# Designing a minibinder against an Okeania glycosyltransferase

A tryptophan, with its broad indole ring, is the most distinctive residue of this site on the EGF domain-specific O-linked N-acetylglucosamine transferase of an unclassified Okeania. It lies on a mostly helical surface rich in leucine and valine. The binder has 92 residues and three helices. All structures and binding effects described here are computed, and none has been tested experimentally.

Target sequence, possibly a single domain of the enzyme: MDRIYISRKQANNRRIINEDEMINFLTKFGFQSVTLESMSVTAQASLLANAKVVISPHGGGLTNLVFCHPGTKVIEIFSPNYIYSCYWLVSNLVGLEYYYLLGENSLGFSFHEFISPNHRLEDIFVNINHLLELMKFVEIT

Starting binder: VKKFKFDDDFDDDDDDDFEDIIEFFSRDDDDDDFDDDGFSDDDLEAILESILQVLSKLLDKLDDNPELKARLKRNIKRFRRFYKRFRKRRRR

A model of the two together, with the target as the first chain:
């Protein structure tokens, strides 16, 4: 699988509220949706090692970015009220092309904002037009 | 020349990446309201420690794939080198 979207559908938080719409949109560009929870650690690692583009909400599954080849493109999706840069750091140290998208329902963008634990658990709404514009910028359309 | 003398030196173009990462996490405590992003040097250190702890636990789960385990070991070395450079910077 060259292009993957890592779904948090089975998680308790930081899920995409309009995920079906987003997955239908991403499928047009060759993305396959996966959930990592049912996979062995080695299977998860192998999946990321074969990916060329990864899109995911912020979450522990992105620890697997350490298995990506340098130059792999990554889009991390954040709640506007909770942004935590650990996978940006992982991406840079591995040599990945890292990008992010803020979901909606926030006042402006705060890439460095350190949000309270209550906001850490918030689900995310994705503006598909903003996602499309980012994908054009990343050159994956 | 210098990039061959430090154990946290990637020897390559990684020095520019290191400074960019540090600058990104170290921005801004002397600015206005939106500049209190919560990413102080203490926060970055905690992030790096958490990453290293998780990666170390992953090694134990990769015995059935030596290639992935070796790749993870190489990246753990990169993260440790970065962490050492970061800590040296804080001691000044």
């Amino acid at each position: 699988m060259d292009r993957i979207y890592i779904s948090r559908k089975q998680a308790n938080n930081r899920r995409i509220i309009n995920e079906d719409e987003m997955i239908n949109f991403l499928t047009k560009f060759g993305f396959q949706s996966v959930t990592l929870e049912s996979m062995s650690v080695t299977a998860q690692a192998s999946l990321l090692a074969n990916a060329k583009v990864v899109i995911s909400p912020h979450g522990g599954g992105l620890t697997n970015l350490v298995f990506c080849h340098p130059g792999t493109k990554v889009i991390e999706i954040f709640s506007p009220n909770y942004i935590y840069s650990c996978y940006w750091l992982v991406s840079n140290l591995v040599g990945l092309e890292y990008y992010y998208l803020l979901g909606e329902n926030s006042l402006g963008f705060s890439f460095h904002e350190f949000i309270s634990p209550n906001h850490r658990l918030e689900d995310i709404f994705v503006n598909i037009n903003h996602l499309l514009e980012l994908m054009k910028f990343v050159e994956i359309t | 020349v210098k990039k061959f003398k430090f154990d946290d030196d990637f020897d390559d173009d990684d020095d520019d990446d290191f400074e960019d990462i540090i600058e990104f996490f170290s921005r801004d405590d002397d600015d206005d309201d939106f500049d209190d992003d919560g990413f102080s040097d203490d926060d970055l250190e905690a992030i790096l420690e958490s990453i290293l702890q998780v990666l170390s636990k992953l090694l134990d789960k990769l015995d059935d794939n030596p290639e992935l385990k070796a790749r993870l070991k190489r990246n753990i070395k990169r993260f440790r080198r970065f962490y050492k450079r970061f800590r040296k910077r804080r001691r000044r």

Each design makes its replacements in the best design so far, initially the starting binder, and is compared with it.

## F24Y/L62D/R78G

F24Y/L62D/R78G is predicted to bind worse and is set aside. Originally, binder Phe24 in helix 1 rests against target Trp88, loop residue Leu62 meets target Phe67, and Arg78 in helix 3 grazes target Leu93 and Val94. The variant cannot be placed reliably. A charge beside the phenyl ring or a helix-loosening glycine could be responsible.

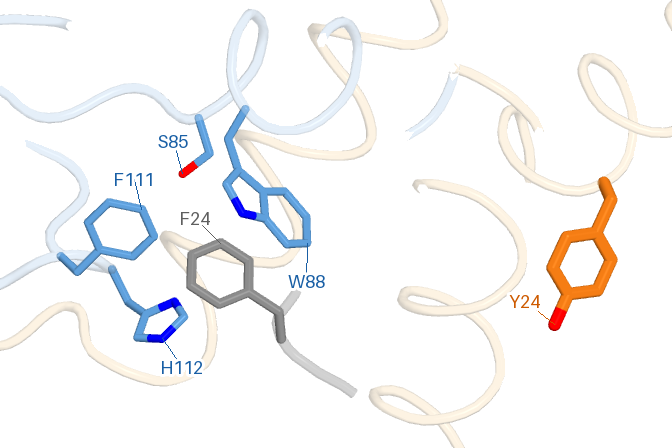
F24Y, overlaid on the earlier pose near target Trp88 and Ser85, with the old side chain gray, the new one orange and target residues blue. The close-ups each come from a single predicted structure, whose polar contacts are dashed; the text follows the consensus of the predictions, so the two can differ.

## I47M/F79I

I47M/F79I is expected to be a much stronger binder and becomes the best design so far. In helix 2, binder Ile47 touches target Tyr84 and Cys86; the longer, flexible methionine also reaches Ser85 and Leu89. In helix 3, the smaller Ile79 keeps target Leu93 but gives up Val90 and Val94. The binder repositions, bringing its Asn75 against target Val94. Better nonpolar fit is plausible, though neither replacement can be credited alone.

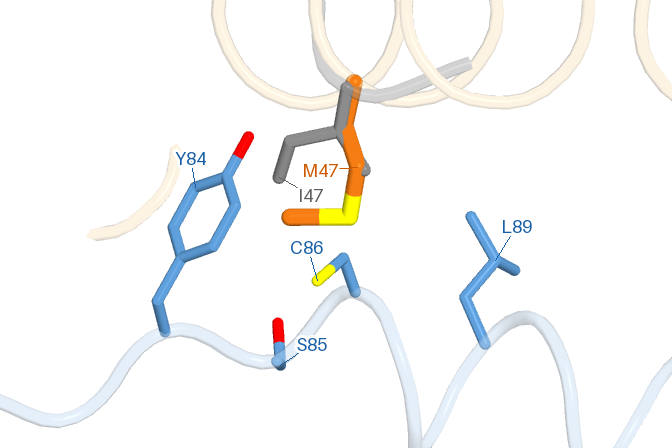
I47M with target Tyr84, Ser85, Cys86 and Leu89.

## D36P/I79F

D36P/I79F is predicted to be harmful and is not kept. Binder loop position 36 makes no consistent contact with either side chain. Restoring Phe79 regains target Val90, but the binder moves and its Ile21 leaves target Trp88 and Asn92. The bulkier ring may disturb the seating, although the proline could also matter.

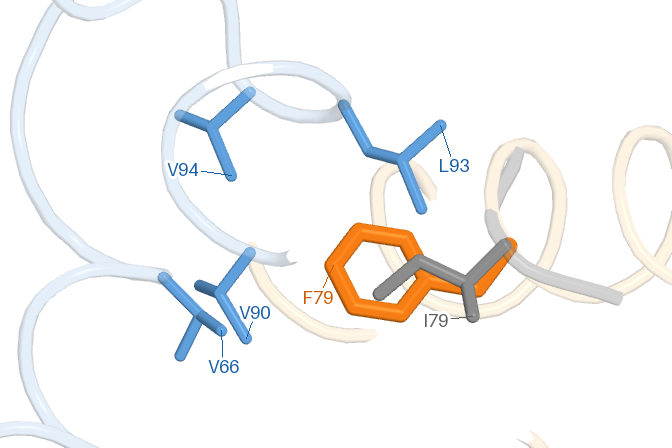
I79F with target Val90, Leu93 and Val94.

## K2E/F24D/L58I/L68E

With K2E/F24D/L58I/L68E, predicted binding is far worse, so the design is dropped. Binder Lys2 has no regular partner, but Phe24 covers target Trp88, while Leu58 (helix 2) and Leu68 (helix 3) meet target Phe67, the latter also touching Ala45. No dependable complex emerges, perhaps because carboxylates are costly to bury against nonpolar groups.

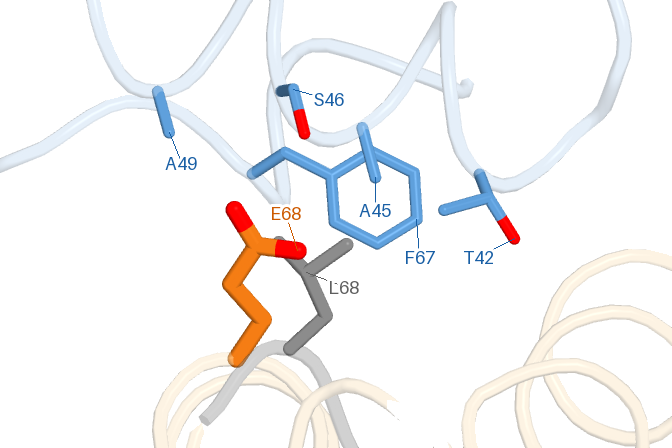
L68E near target Ala45, Ser46 and Phe67.

## K3N/D37F/D63E

K3N/D37F/D63E is expected to be a much weaker binder and is discarded. Binder loop positions 3 and 37 stay clear of the target. Loop residue Asp63 hydrogen-bonds to target Thr42, whereas the longer glutamate does not. The binder also shifts, taking its Ile21 and Phe24 off target Trp88, so both ends of the interface lose contacts.

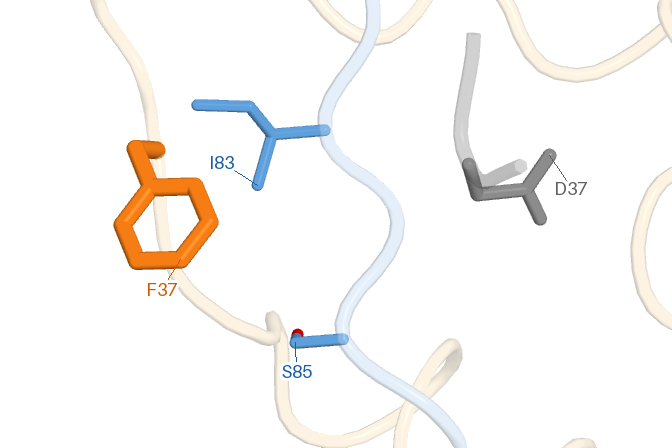
D37F near target Ile83 and Ser85, with the old binder overlaid on the new pose.

## D63E/N75R

D63E/N75R is predicted to bind far worse and is not retained. Binder Glu63 again lacks the bonds to target Thr42. In helix 3, Arg75 keeps the asparagine's hydrogen bond to the backbone of target Val66 and adds one to Cys68. As the binder moves, however, its Phe25 loses target Ser85 and Leu89. These losses may outweigh the added bond.

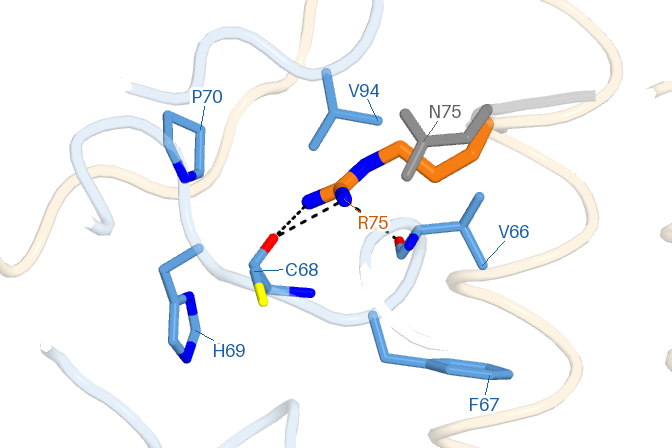
N75R with target Val66, Cys68 and Val94.

## V54M/R71Y/I79R

V54M/R71Y/I79R is predicted to be very harmful and is set aside. Binder Val54 in helix 2 only brushes target Thr63, but Arg71 in helix 3 hydrogen-bonds to target His69 and the Cys68 backbone. Tyrosine is unlikely to reproduce those bonds, and Arg79 puts a charge where isoleucine meets target Leu93. The variant's placement is too uncertain to test either explanation.

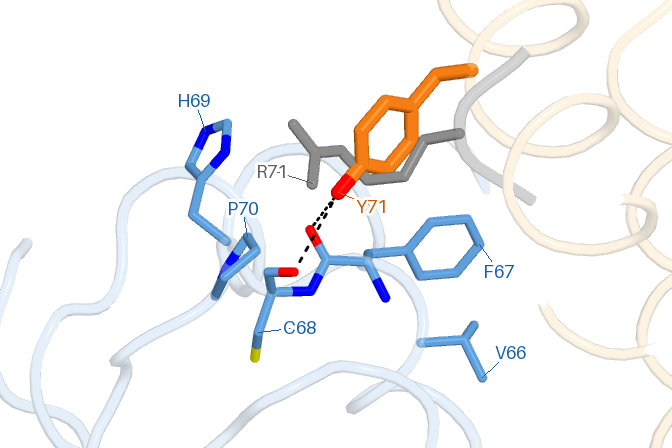
R71Y near target Phe67, Cys68 and His69.

## F6P/L55K

F6P/L55K is predicted to be harmless but no improvement, and is not carried forward. Proline removes the binder loop's faint contact with target Pro70. In helix 2, Lys55 retains the leucine's partner, target Val66, adds Thr63 and Phe67, and hydrogen-bonds to Asn64. Its hydrocarbon stem can apparently stand in for leucine, although the shifted binder loses Ile21's contact with target Trp88.

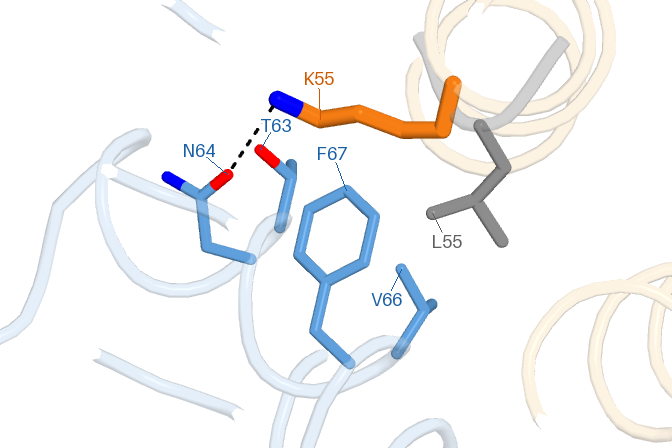
L55K with target Thr63, Asn64, Val66 and Phe67, the old binder overlaid on the new pose.

## F24W/F25W/D63H/N75I

For F24W/F25W/D63H/N75I, the expectation is a much weaker binder, and it is dropped. Both original phenylalanines in helix 1 meet target Trp88, but neither tryptophan engages the target, possibly because of their bulk. Binder His63 loses target Thr42. Ile75 touches target Val66 but has no side-chain donor to bond with its backbone.

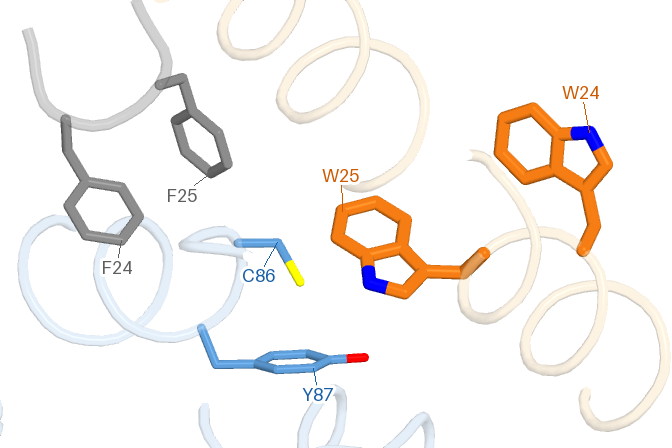
F25W and F24W near target Cys86 and Tyr87, with the old binder overlaid on the new pose.

## V1F/F4Y/F24I/K61G

V1F/F4Y/F24I/K61G is predicted to bind much worse and is discarded. The binder's previously free N-terminal loop finds partners: Phe1 meets target Leu134 and Phe137, and Tyr4 meets target Trp88. Yet Ile24 loses that tryptophan, Gly61 in helix 2 loses target Val41, and Met47 leaves target Tyr84, Ser85 and Leu89. The new contacts seem poor compensation for the displaced helices.

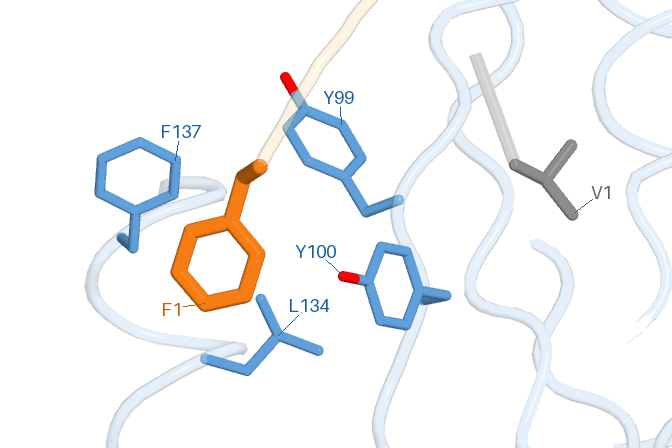
V1F with target Leu134 and Phe137, the old binder overlaid on the new pose.

## K3N/F25M/L55F

K3N/F25M/L55F is predicted to bind better and becomes the best design so far. Binder Asn3 now skims target Asn92 and Leu96. Met25 keeps target Ser85 and Trp88 while releasing Leu89. Where leucine touches only target Val66, Phe55 also spans Thr63 and Val90. The ring may fill this space more completely, but its contribution is not isolated.

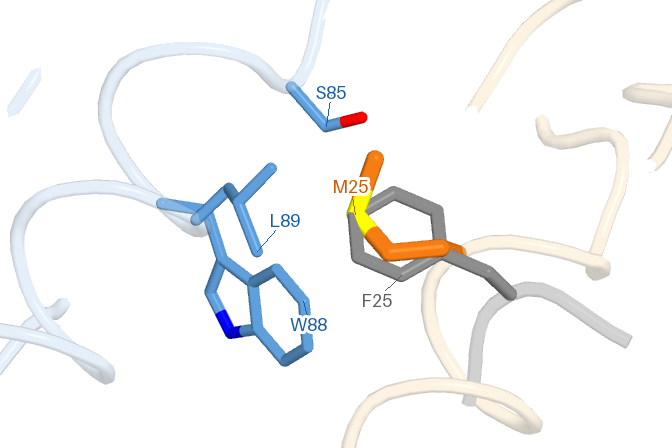
F25M with target Ser85, Trp88 and Leu89.

## V1M/F6Y/I51L/N75R

V1M/F6Y/I51L/N75R is predicted to be helpful and is adopted as the best design so far. Binder Met1 remains free, Tyr6 moves from the fringe of target Leu93 to Pro70, and Leu51 in helix 2 preserves contact with target Leu89 and Val90. Arg75 adds a bond to the target's Cys68 backbone, as it does alongside D63E, suggesting that the arginine is not inherently unfavorable. Binder Arg78 also gains a bond to the target's Leu93 backbone, while Arg71 loses its bond to target His69.

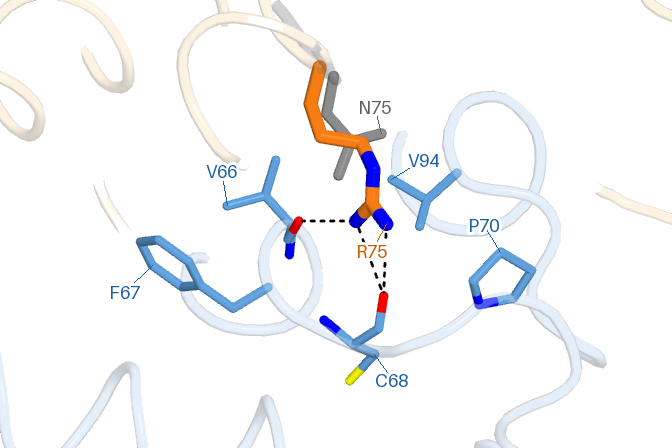
N75R with target Val66, Cys68, Pro70 and Val94.

## Y6W/L48M/L72Y

Y6W/L48M/L72Y is expected to be a far weaker binder and is not kept. Beforehand, binder Tyr6 lies against target Pro70, Leu48 (helix 2) against target Leu89, and Leu72 (helix 3) against target Val66 and Phe67. The larger or longer side chains may crowd these contacts, but no trustworthy arrangement is available to show it.

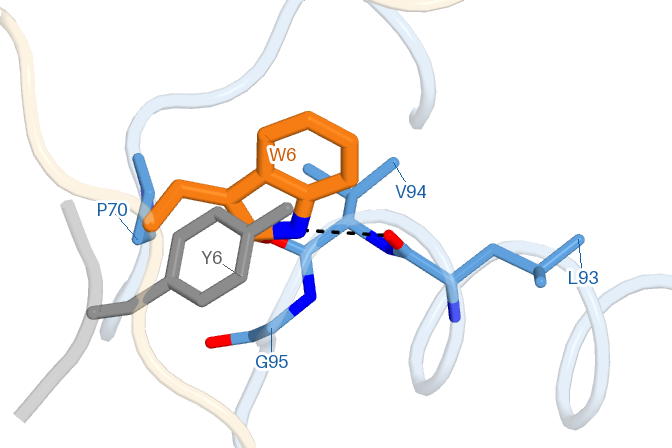
Y6W near target Pro70, Leu93 and Val94.

## F24Y/D64N/L68E/I79L

F24Y/D64N/L68E/I79L is predicted to be strongly harmful and is dropped. The original binder residues all have target partners: Phe24 has Trp88, loop residue Asp64 bonds to Thr42, Leu68 has Ala45 and Ser46, and Ile79 has Leu93. The variant's position is unresolved. Burying glutamate is again a plausible cost, though the conservative replacements cannot be cleared.

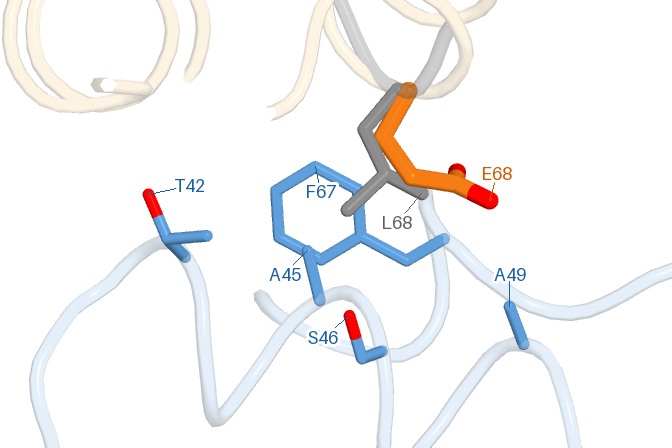
L68E near target Thr42, Ala45 and Ser46.

## F34G/D37F

F34G/D37F leaves predicted binding about the same and is not adopted. Binder loop position 34 stays away from the target. Unlike the aspartate, Phe37 settles among target Ile83, Ser85, Trp88, Tyr98 and Tyr100, while binder Tyr6 leaves target Pro70. The contacts do not explain why this extensive aromatic packing brings no gain.

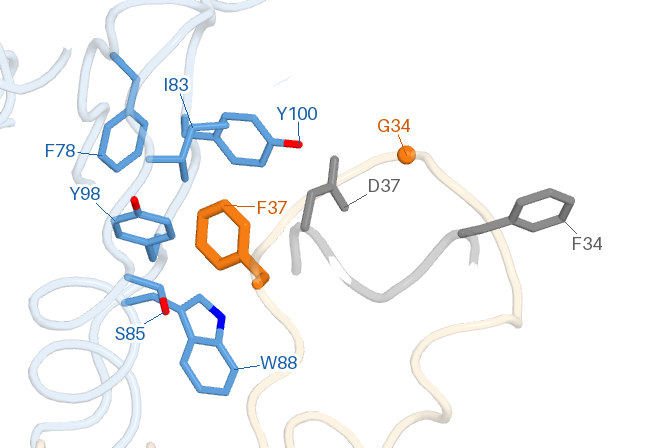
D37F and F34G with target Ile83, Trp88, Tyr98 and Tyr100, the old binder overlaid on the new pose.

## D8V/F24K/M25F/M47D

D8V/F24K/M25F/M47D is predicted to bind worse and is set aside. Binder loop position 8 remains unengaged, while positions 21, 24 and 25 all lose target Trp88. Asp47 hydrogen-bonds to target Tyr84 but gives up the methionine's contacts with Ser85, Cys86 and Leu89. The polar bond probably cannot repay so much lost packing.

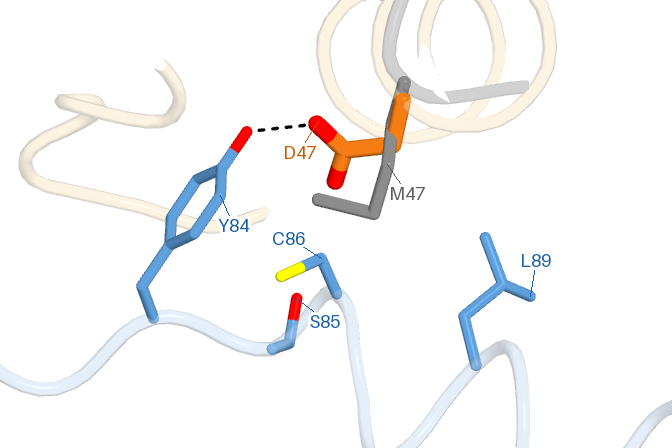
M47D with target Tyr84, Ser85, Cys86 and Leu89.

## D17M/D28E/D63E

D17M/D28E/D63E is expected to be neutral and is not carried forward. Binder Met17 in helix 1 gains target Leu93, but Tyr6 and Ile21 lose target Pro70 and Trp88, respectively. Loop positions 28 and 63 lack partners before and after. Binder Asp63 no longer bonds to target Thr42 in the best design so far, which may explain why glutamate is now tolerated.

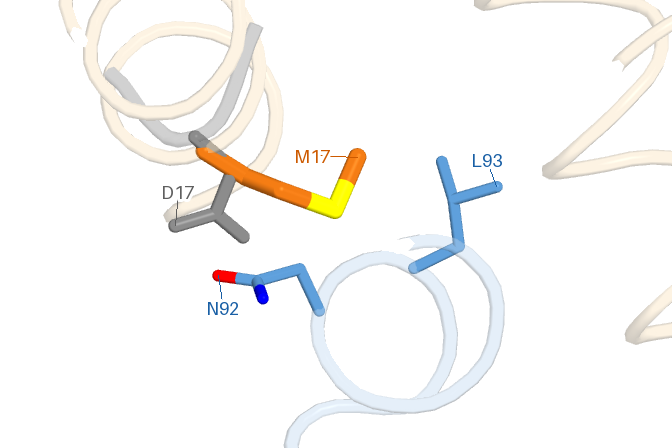
D17M with target Asn92 and Leu93.

## F4Y/L48A/N65F

With F4Y/L48A/N65F, the binder is predicted to bind far worse, and the design is discarded. Binder Phe4 has no regular partner, Leu48 meets target Leu89, and loop residue Asn65 meets target Thr42. Leu48 may need its particular shape, and phenylalanine may crowd the threonine, but the variant's binding mode is too uncertain to tell.

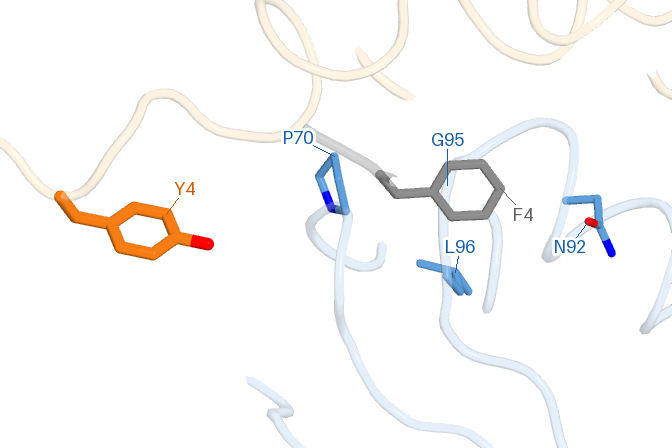
F4Y overlaid on the earlier pose near target Pro70, Asn92 and Leu96.

## I21M/L58M/K61N/D63E

I21M/L58M/K61N/D63E is expected to be a weaker binder and is not kept. Binder Met58 retains target Phe67 and adds Asn64, Asn61 retains target Val41, and position 63 stays free. In helix 1, however, Met21 loses target Trp88 and Asn92, and Phe24 also leaves the tryptophan. Uncovering the indole is a plausible cause.

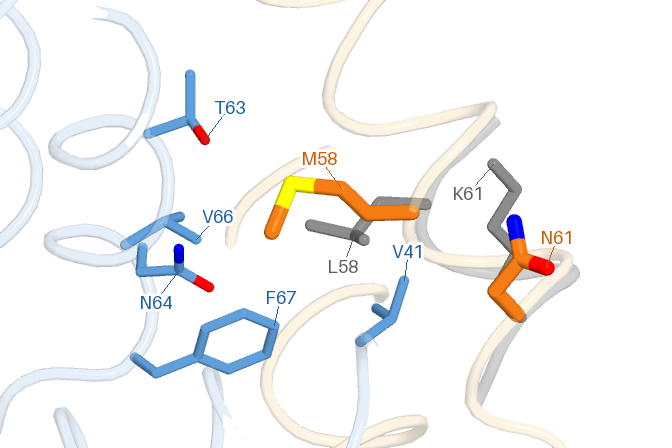
L58M and K61N with target Val41, Asn64 and Phe67.

## What the target wants from a binder

The best design overall combines I47M/F79I, K3N/F25M/L55F and V1M/F6Y/I51L/N75R. It is predicted to bind far better than the starting binder, with a confidently modeled interface.

Final binder: MKNFKYDDDFDDDDDDDFEDIIEFMSRDDDDDDFDDDGFSDDDLEAMLESLLQVFSKLLDKLDDNPELKARLKRRIKRIRRFYKRFRKRRRR

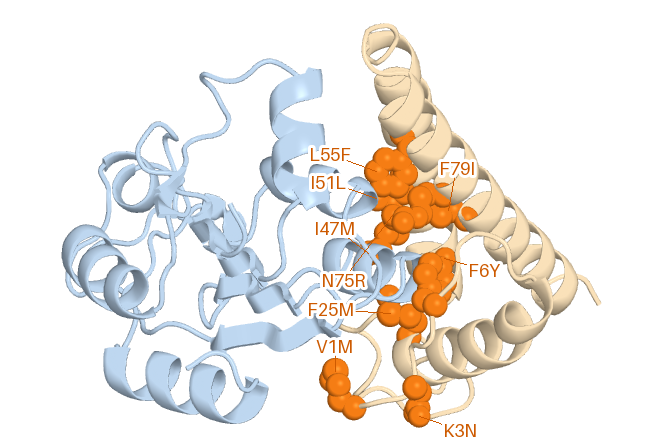
The final complex, with the target pale blue, the binder pale orange and side chains that differ from the start as orange spheres.

The predictions favor a broad nonpolar surface across all three binder helices. Ile21, Phe24 and Met25 cover target Trp88, and every design that replaces Phe24 is predicted to bind worse, although always with other replacements present. In helix 2, flexible Met47 spans target Tyr84 to Leu89, Leu48 and Leu51 add aliphatic contact with Leu89, and aromatic Phe55 bridges target Val66 and Val90. Binder leucines 58, 62 and 72 surround target Phe67, Leu68 meets target Ala45, and Ile79 and Phe82 meet target Leu93.

Polar side chains are favored where they find partners: binder Asp64 at target Thr42, and the long donors Arg71, Arg75 and Arg78 at the target backbone of residues 66 to 68 and 93.

The predictions argue against charges at binder positions 24, 47, 68 and 79, tryptophans at 24 and 25, and changes to Leu48, though none of these is tested alone. Extra contacts from the binder's loops do not by themselves improve predicted binding, particularly when the helices lose their own.